# A nanobody against ribonuclease VapC

The target, ribonuclease VapC from Pseudomonadota: MSAYIDTSALAKCYIREPRSLDVLDWVDAQDEVATSPLTLVEFRCVLARRRRAQQIDLQLERVALAEFDRDVQATAWRIQQDASSLFVEARQLIDLIPELPLRALDALHLAYARHYGAVSFATADKHQADAARALGIPVFTFY

The starting nanobody, numbered sequentially along the chain: DVQLVESGGGLVQPGGSLRLSCAASESIAYIRRLAWYRQGPGEQRELVAVINRKGNTKYADSVKGRFTISRDNAKNMVYLLMSNLRPEDTAVYYCNRRGIDPWGQGTQVTVSS

The two are predicted to dock like this:
């Protein structure tokens, strides 16, 4: 069974930030780490946003993207497959934890993790961590 | 960007040994993959050995059993221990992360009697 990582934690593997070593150590300790196709788009957005904010330069953006693409190709991240039910499952998660402010992409990450039976959920986002805990998924946090 | 500087090359006789060093300008603890490449005269650059953060290694068939890659995160160093050297090991050796620019100047290894 795979552990699941969302984009907020995954980004710390490619951009040196507080808790980056903790994420790298966590990834190294797992047999397999999965994420969703959402991460392909979200990570591209993270790099672009950091570059526009001058937190990284053009060279680091290019290298980080190239390394991520190579890691996906080499199956260092298991990109979980789409299933026709995942959008409906994500919608149902909002019903299960109606007291939490669960946004669409947050719900989709949890739906992927839950659908494929993730043994744990890694995130650097506090709201995502709260939602994963509410669903009973063991959580590793990196904020 | 992290800079990687190679050293330790030289002239050695066939059957000899040599240890190459690669010094990093920043912490390599954040670097998931480090590798040695080499380029012989008139040849394309080729992958020689790879090491990841866990210490798992892979080697080109031509050097298996003779070369050992290692990393020391505390010293920010990557090493290539070369044993039982042969004339065909003559090349400029480079340390690199993913086999892309930027490349260092490399360190020359010459195996000749």
């Amino acid at each position: 069974m795979s552990a699941y990582i969302d984009t907020s934690a995954l980004a710390k593997c490619y951009i040196r930030e507080p808790r980056s070593l903790d994420v790298l150590d966590w990834v190294d300790a797992q047999d397999e780490v999965a994420t969703s196709p959402l991460t392909l788009v979200e990570f591209r957005c993270v790099l672009a946003r950091r570059r526009r904010a001058q937190q990284i330069d053009l060279q680091l953006e290019r290298v980080a993207l190239a390394e991520f693409d190579r890691d996906v190709q080499a199956t260092a991240w298991r990109i979980q497959q789409d299933a026709s039910s995942l959008f409906v499952e994500a919608r149902q998660l909002i019903d299960l934890i109606p007291e939490l402010p669960l946004r669409a992409l947050d719900a989709l990450h949890l739906a992927y993790a839950r659908h494929y039976g993730a043994v744990s959920f890694a995130t650097a986002d506090k709201h995502q961590a709260d939602a994963a805990r509410a669903l009973g998924i063991p959580v590793f946090t990196f904020y | 960007d992290v800079q990687l500087v190679e050293s330790g090359g030289g002239l050695v006789q066939p059957g000899g040994s040599l240890r190459l060093s690669c010094a990093a300008s920043e912490s390599i603890a954040y670097i998931r993959r480090l590798a040695w490449y080499r380029q012989g005269p008139g040849e394309q650059r080729e992958l020689v050995a790879v090491i990841n953060r866990k210490g798992n290694t892979k080697y080109a068939d031509s050097v298996k059993g003779r070369f050992t890659i290692s990393r020391d995160n505390a010293k920010n160093m990557v090493y290539l221990l070369m044993s039982n050297l042969r004339p065909e090991d003559t090349a400029v050796y480079y340390c690199n992360r993913r086999g892309i620019d930027p490349w260092g100047q490399g360190t020359q290894v010459t195996v000749s009697s």

All structures and outcomes here were predicted by computer, and none has been tested experimentally.

## CDR1, CDR3 and the target's arginines

The first round tried A29->G in the binder's CDR1. Versus the starting design, it was predicted to bind far worse, and it was dropped. A29 had only grazed the target's L21 and L24, and the variant could not be placed reliably. Such light contact hardly explains the loss, although glycine's flexibility may have unsettled the loop.

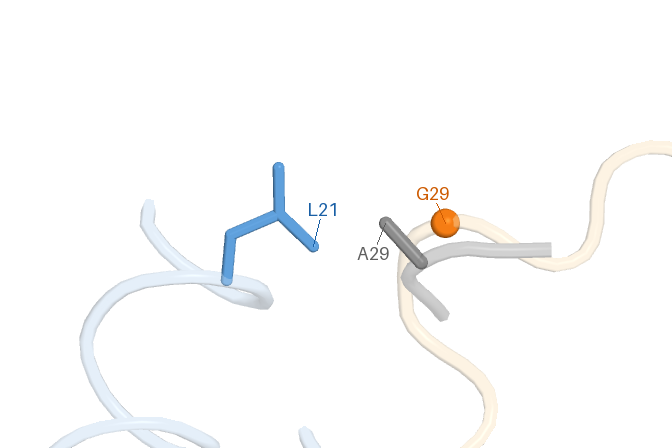
A29->G near the target's L21, with the old side chain in gray, the new one in orange and target residues in blue. Throughout, dashed lines are the polar contacts of just the one model drawn; the text counts only contacts that most of the models share.

When it came to R98->E in CDR3, predicted binding got far better, and this became the incumbent. Both residues hydrogen-bonded through their backbone to the target's R70, but glutamate removed a positive charge from beside that arginine, plausibly easing repulsion. Elsewhere, the binder's R33 gained a salt bridge to the target's D71, and its I100 settled against the target's A66 and E67.

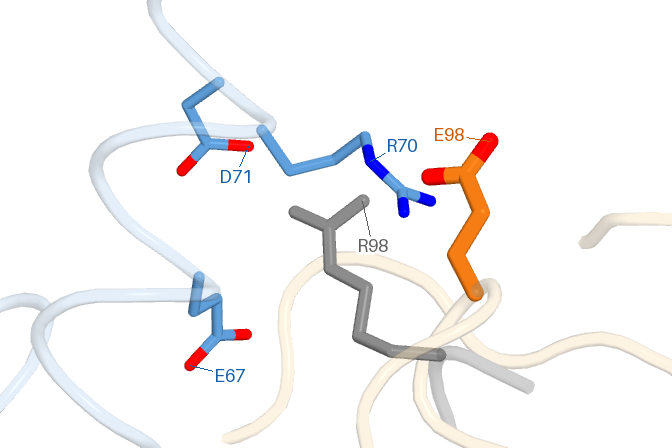
R98->E with the target's E67, R70 and D71.

S27->G in CDR1 appeared to have little effect on modelled binding, so the incumbent stayed. Serine had brushed the target's R16, whereas glycine made a backbone hydrogen bond to it, and the binder's R32 picked up contact with the target's W77. Neither addition paid off, and the serine side chain seemed dispensable.

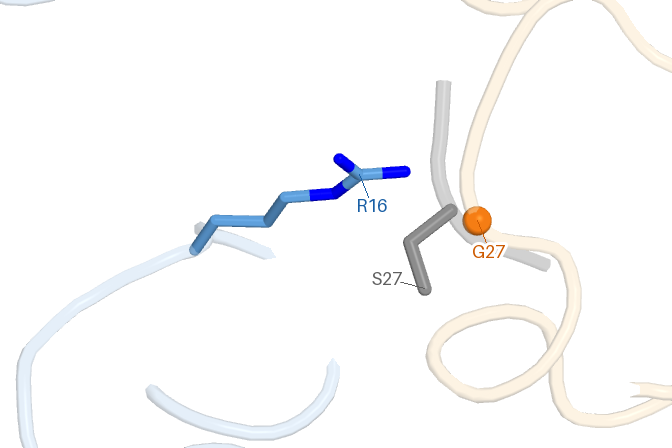
S27->G beside the target's R16.

The Y30->F/D101->P variant's predicted engagement with the target remained about steady, and it was not kept. In CDR1, phenylalanine lay against the target's R16, S20 and L21 just as tyrosine had, suggesting that the hydroxyl was optional. In CDR3, proline gave up the aspartate's backbone hydrogen bond to the target's R62 and only skimmed its V63.

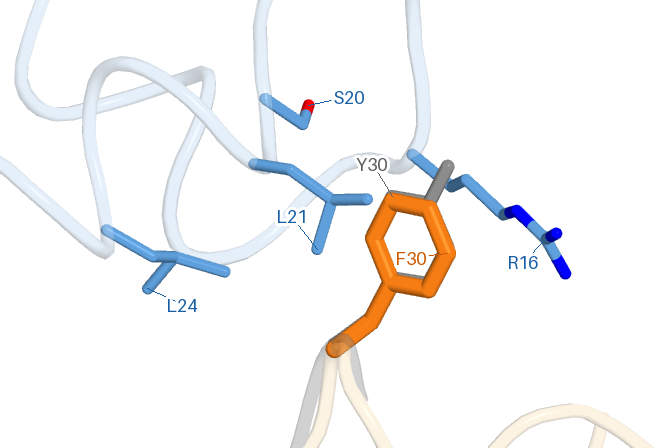
Y30->F with the target's R16, S20, L21 and L24.

## CDR1 between the target's helices

The next round examined E26->Q/R32->E/E98->D/G99->L. Predicted binding was greatly diminished, no dependable pose emerged, and the set was discarded. The binder's R32 had hydrogen-bonded to the target's Y14, rested against its L24 and formed a salt bridge with its D71, so a glutamate there would have faced a like charge. That was a plausible cause, but not an isolated one. Position 98 was also shortened, G99 at the edge of the target's R70 became bulky, and E26 near the target's R16 lost its charge.

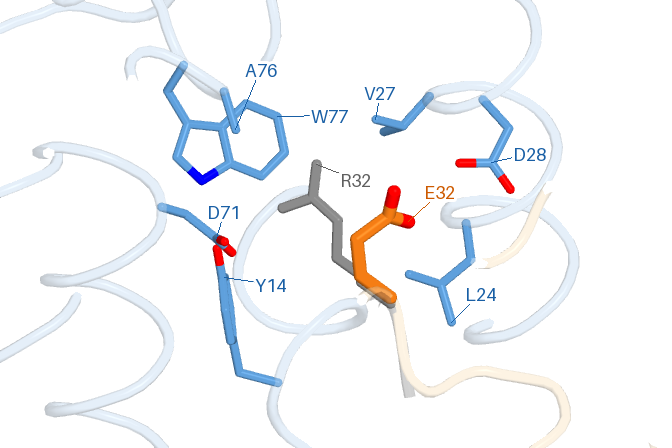
R32->E laid onto the earlier design's pose, with target residues including Y14, L24, D28 and D71.

Relative to the incumbent, Y30->N alone made the predicted interaction far weaker, and it was rejected. The tyrosine had covered the target's R16, S20 and L21, while the asparagine variant found no convincing placement. Since phenylalanine had been tolerated, the likely need was a broad ring that could lie against leucine and the hydrocarbon stretch of arginine. A small polar amide offers little of that surface.

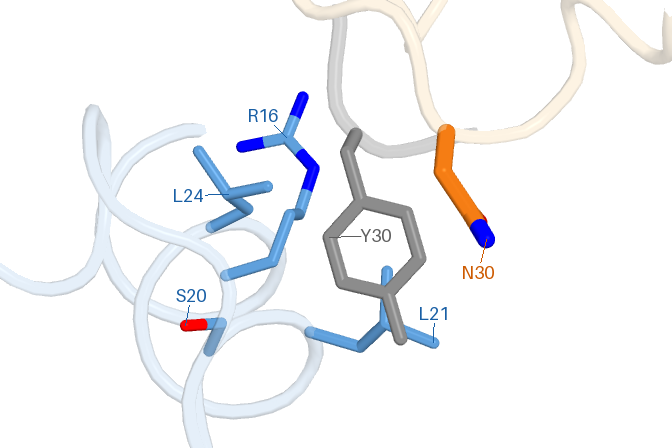
Y30->N with the target's R16, S20, L21 and L24.

## The surface around the target's R70 and D71

Versus the incumbent, S27->G/R33->Y was predicted to bind far better, and both mutations were carried forward. G27 made no lasting contact and had been neutral alone, which pointed to the other CDR1 change. The binder's R33 had offered a salt bridge to the target's D71. Tyrosine hydrogen-bonded to that aspartate and also spread across the target's E67, R70 and D71, probably gaining buried surface without bringing a positive charge near R70.

Its neighbours adjusted too. The binder's R32 shifted its packing from the target's L24 to Y14 and E67, and the binder's R97 reached the target's V63. Although I100 left the target's A66, E98 now formed a salt bridge with the target's R70 in place of its backbone hydrogen bond.

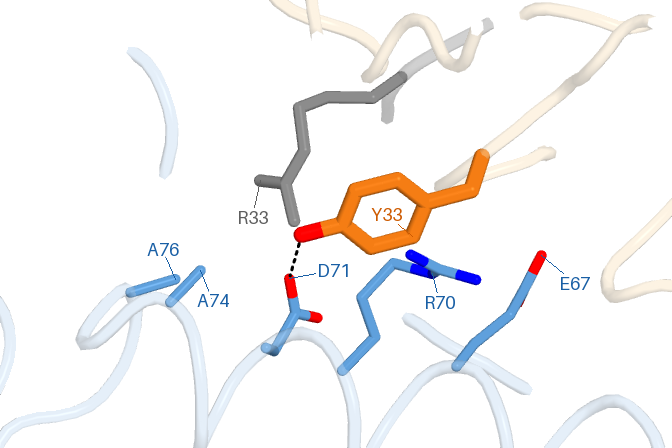
R33->Y with the target's E67, R70, D71, A74 and A76.

When it came to R32->F/Y33->E/E98->Y/D101->Q, predicted binding got far worse, and the incumbent stood. The binder's F32 nestled among the target's C13, Y14, L24, V27 and W77, but lost the salt bridge to D71. E33 replaced the tyrosine's contacts with a negative charge close to that same aspartate. Y98 still touched the target's R70 but could not pair with its charge, and Q101 moved a backbone hydrogen bond from the target's Q59 to R62. Taken together, the added hydrophobic contact apparently could not offset the poorer charge match.

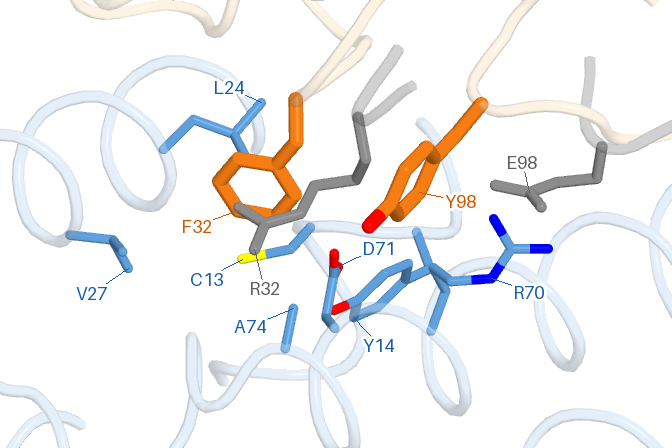
R32->F and E98->Y with target residues including Y14, L24, R70 and D71.

## CDR2 and its neighbouring loops

N56->S in CDR2 appeared to leave modelled binding essentially unchanged, and it was not retained. Neither small polar residue had any persistent contact with the target, so an indifferent result made sense. The binder's R32 did gain contact with the target's C13, without evident benefit.

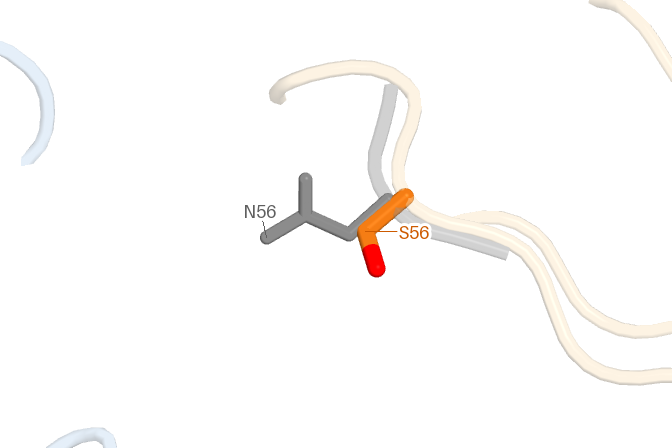
N56->S, with no target residue close enough to be drawn.

The Y30->V/Y33->A/V50->L/E98->D variant's predicted engagement fell sharply, leaving no trustworthy pose, and it was set aside. It removed both CDR1 rings, one from the target's R16, S20 and L21, the other from its E67, R70 and D71. It also shortened the acid paired with the target's R70 and enlarged V50, a CDR2 residue at that arginine's fringe. Lost aromatic surface was a reasonable suspect, though the effects could not be separated.

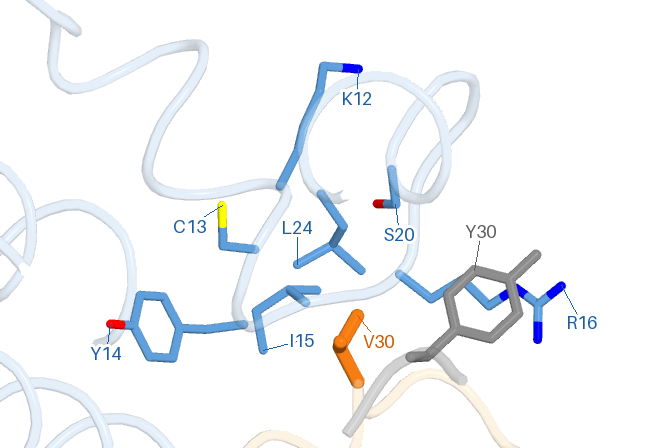
Y30->V with target residues including Y14, R16, S20 and L24.

Next came Y30->W/R32->T/K54->D/I100->V. Predicted binding was much reduced, with no credible placement, so the incumbent remained. Threonine could not reproduce the salt bridge from the binder's R32 to the target's D71, and CDR2's K54, which had leaned on the target's D28, became an acid itself. Valine trimmed the side chain resting on the target's R62 and V63. Amid those changes, whether tryptophan could suit binder position 30 stayed an open question.

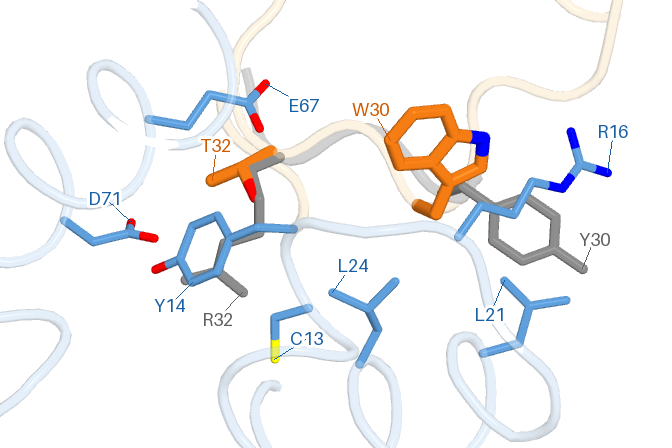
R32->T and Y30->W laid onto the earlier design's pose, with target residues including Y14, R16, L21 and D71.

Relative to the incumbent, G27->W/R53->H/E98->L/D101->Y made the predicted interaction far weaker, and it too was discarded. No reliable complex emerged. CDR2's R53 had lain against the target's L24 and formed salt bridges with its D25 and D28, a job ill suited to the shorter, mostly neutral histidine. Leucine removed the binder's charge pairing with the target's R70. Large rings also arrived at binder position 27, previously out of contact, and at 101, whose backbone had bonded to the target's Q59. Any of these might have contributed.

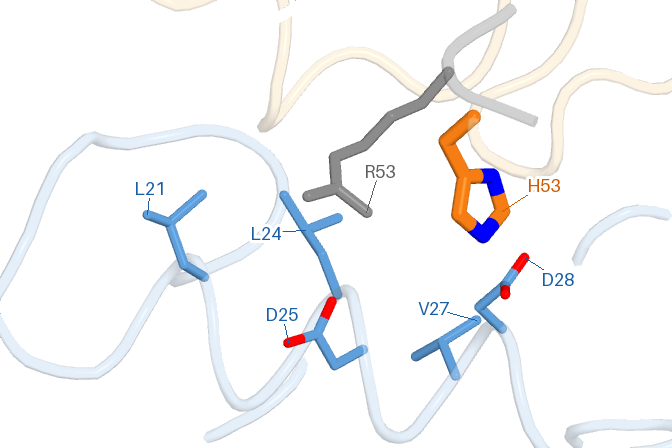
R53->H with the target's L21, L24, D25, V27 and D28.

## The edges of CDR1 and CDR2

Versus the incumbent, I28->L/L34->M/N52->S/K58->N was predicted to bind better, and the whole set was adopted. None of these binder positions held a steady contact with the target before or after. Elsewhere, the binder's R32 gained contact with the target's C13 and a salt bridge to its D28, and V50 closed against the target's R70. The binder's E98 no longer sat unfavourably near the charge of the target's E67, although I100 lost touch with the target's R62. The mutations may have repositioned the loops, but no single one could be credited.

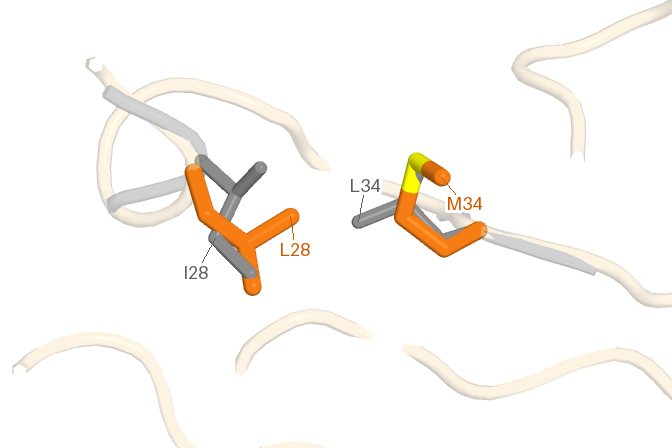
I28->L and L34->M, with no target residue close enough to be drawn.

## Aromatic and charged contacts across the loops

When it came to Y30->R/Y33->K/E98->N/I100->Q, predicted binding got far worse, and the variant, which lacked a convincing pose, was dropped. Both CDR1 tyrosines became flexible cations at sites bordering the target's R16 and R70. Asparagine removed the charge of the binder's E98, which had paired with the target's R70 while lying along V63, A66 and E67. Glutamine made a hydrophobic contact with the target's Q59 and V63 polar. Repulsion and lost packing probably combined.

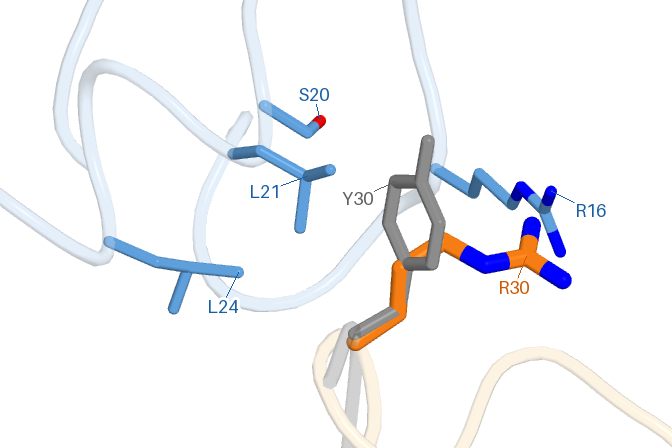
Y30->R laid onto the earlier design's pose, with the target's R16, S20, L21 and L24.

R53->K in CDR2 appeared to impair modelled binding, so arginine stayed. Lysine kept the salt bridges to the target's D25 and D28 and the contact with L24, but no longer packed against D28. The binder's R32 also lost its salt bridge to the target's D28, and its K54 lost a hydrogen bond to the backbone of the target's Q30. Charge alone seemed insufficient, and arginine's broad, flat tip may have helped organise this cluster.

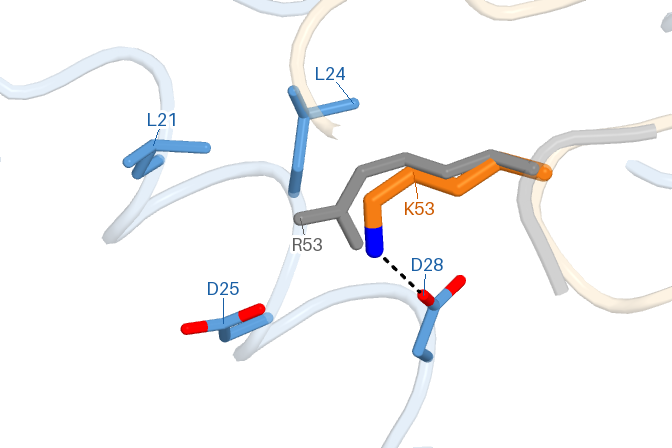
R53->K with the target's L21, L24, D25 and D28.

The Y33->W variant's predicted engagement remained about steady, and the incumbent kept its tyrosine. Tryptophan preserved the packing against the target's E67, R70 and D71 and the hydrogen bond to D71. It added contact with the target's A74 and a backbone hydrogen bond to its E67, without a clear gain. Either ring, carrying a hydrogen-bond donor, seemed adequate.

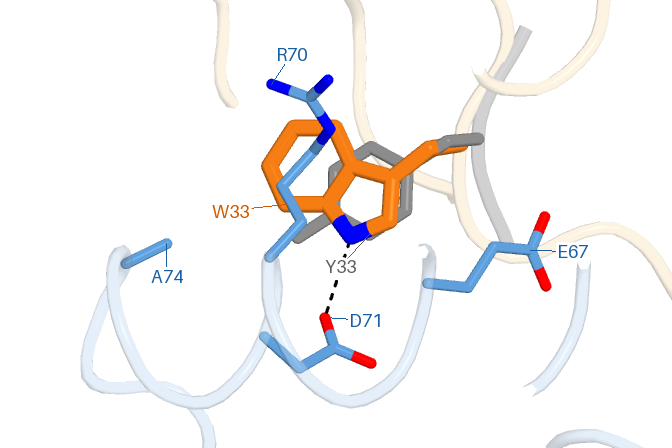
Y33->W with the target's E67, R70, D71 and A74.

## What VapC wants from a binder

The best design carried S27->G/I28->L/R33->Y/L34->M/N52->S/K58->N/R98->E. It had a confidently modelled interface and was predicted to bind far better than the starting nanobody.

Its sequence: DVQLVESGGGLVQPGGSLRLSCAASEGLAYIRYMAWYRQGPGEQRELVAVISRKGNTNYADSVKGRFTISRDNAKNMVYLLMSNLRPEDTAVYYCNREGIDPWGQGTQVTVSS

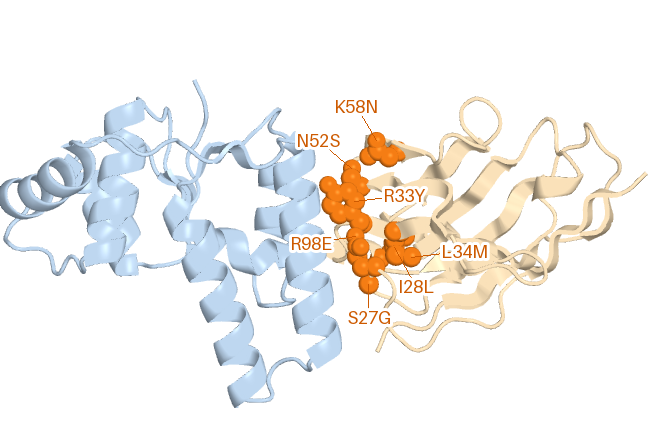
The final complex, with the target in pale blue, the binder in pale orange and side chains that differ from the start as orange spheres.

The predictions favored aromatic side chains at binder positions 30 and 33: tyrosine or phenylalanine against the target's R16, S20 and L21, and tyrosine or tryptophan across its E67, R70 and D71. At binder position 53 they preferred arginine, facing the target's D25 and D28, and at 98 glutamate, facing its R70. The binder's R32 bridged the target's D28 and D71, though it was never mutated alone. Supporting contacts came from the binder's K54 at the target's D28, R97 at its E67 and I100 at its V63.

The predictions argued against glycine at binder position 29, a small polar residue at 30, lysine at 53 and arginine at 98. More tentatively, they disfavored acids facing the target's D28 or D71, and removing several rings or salt bridges at once.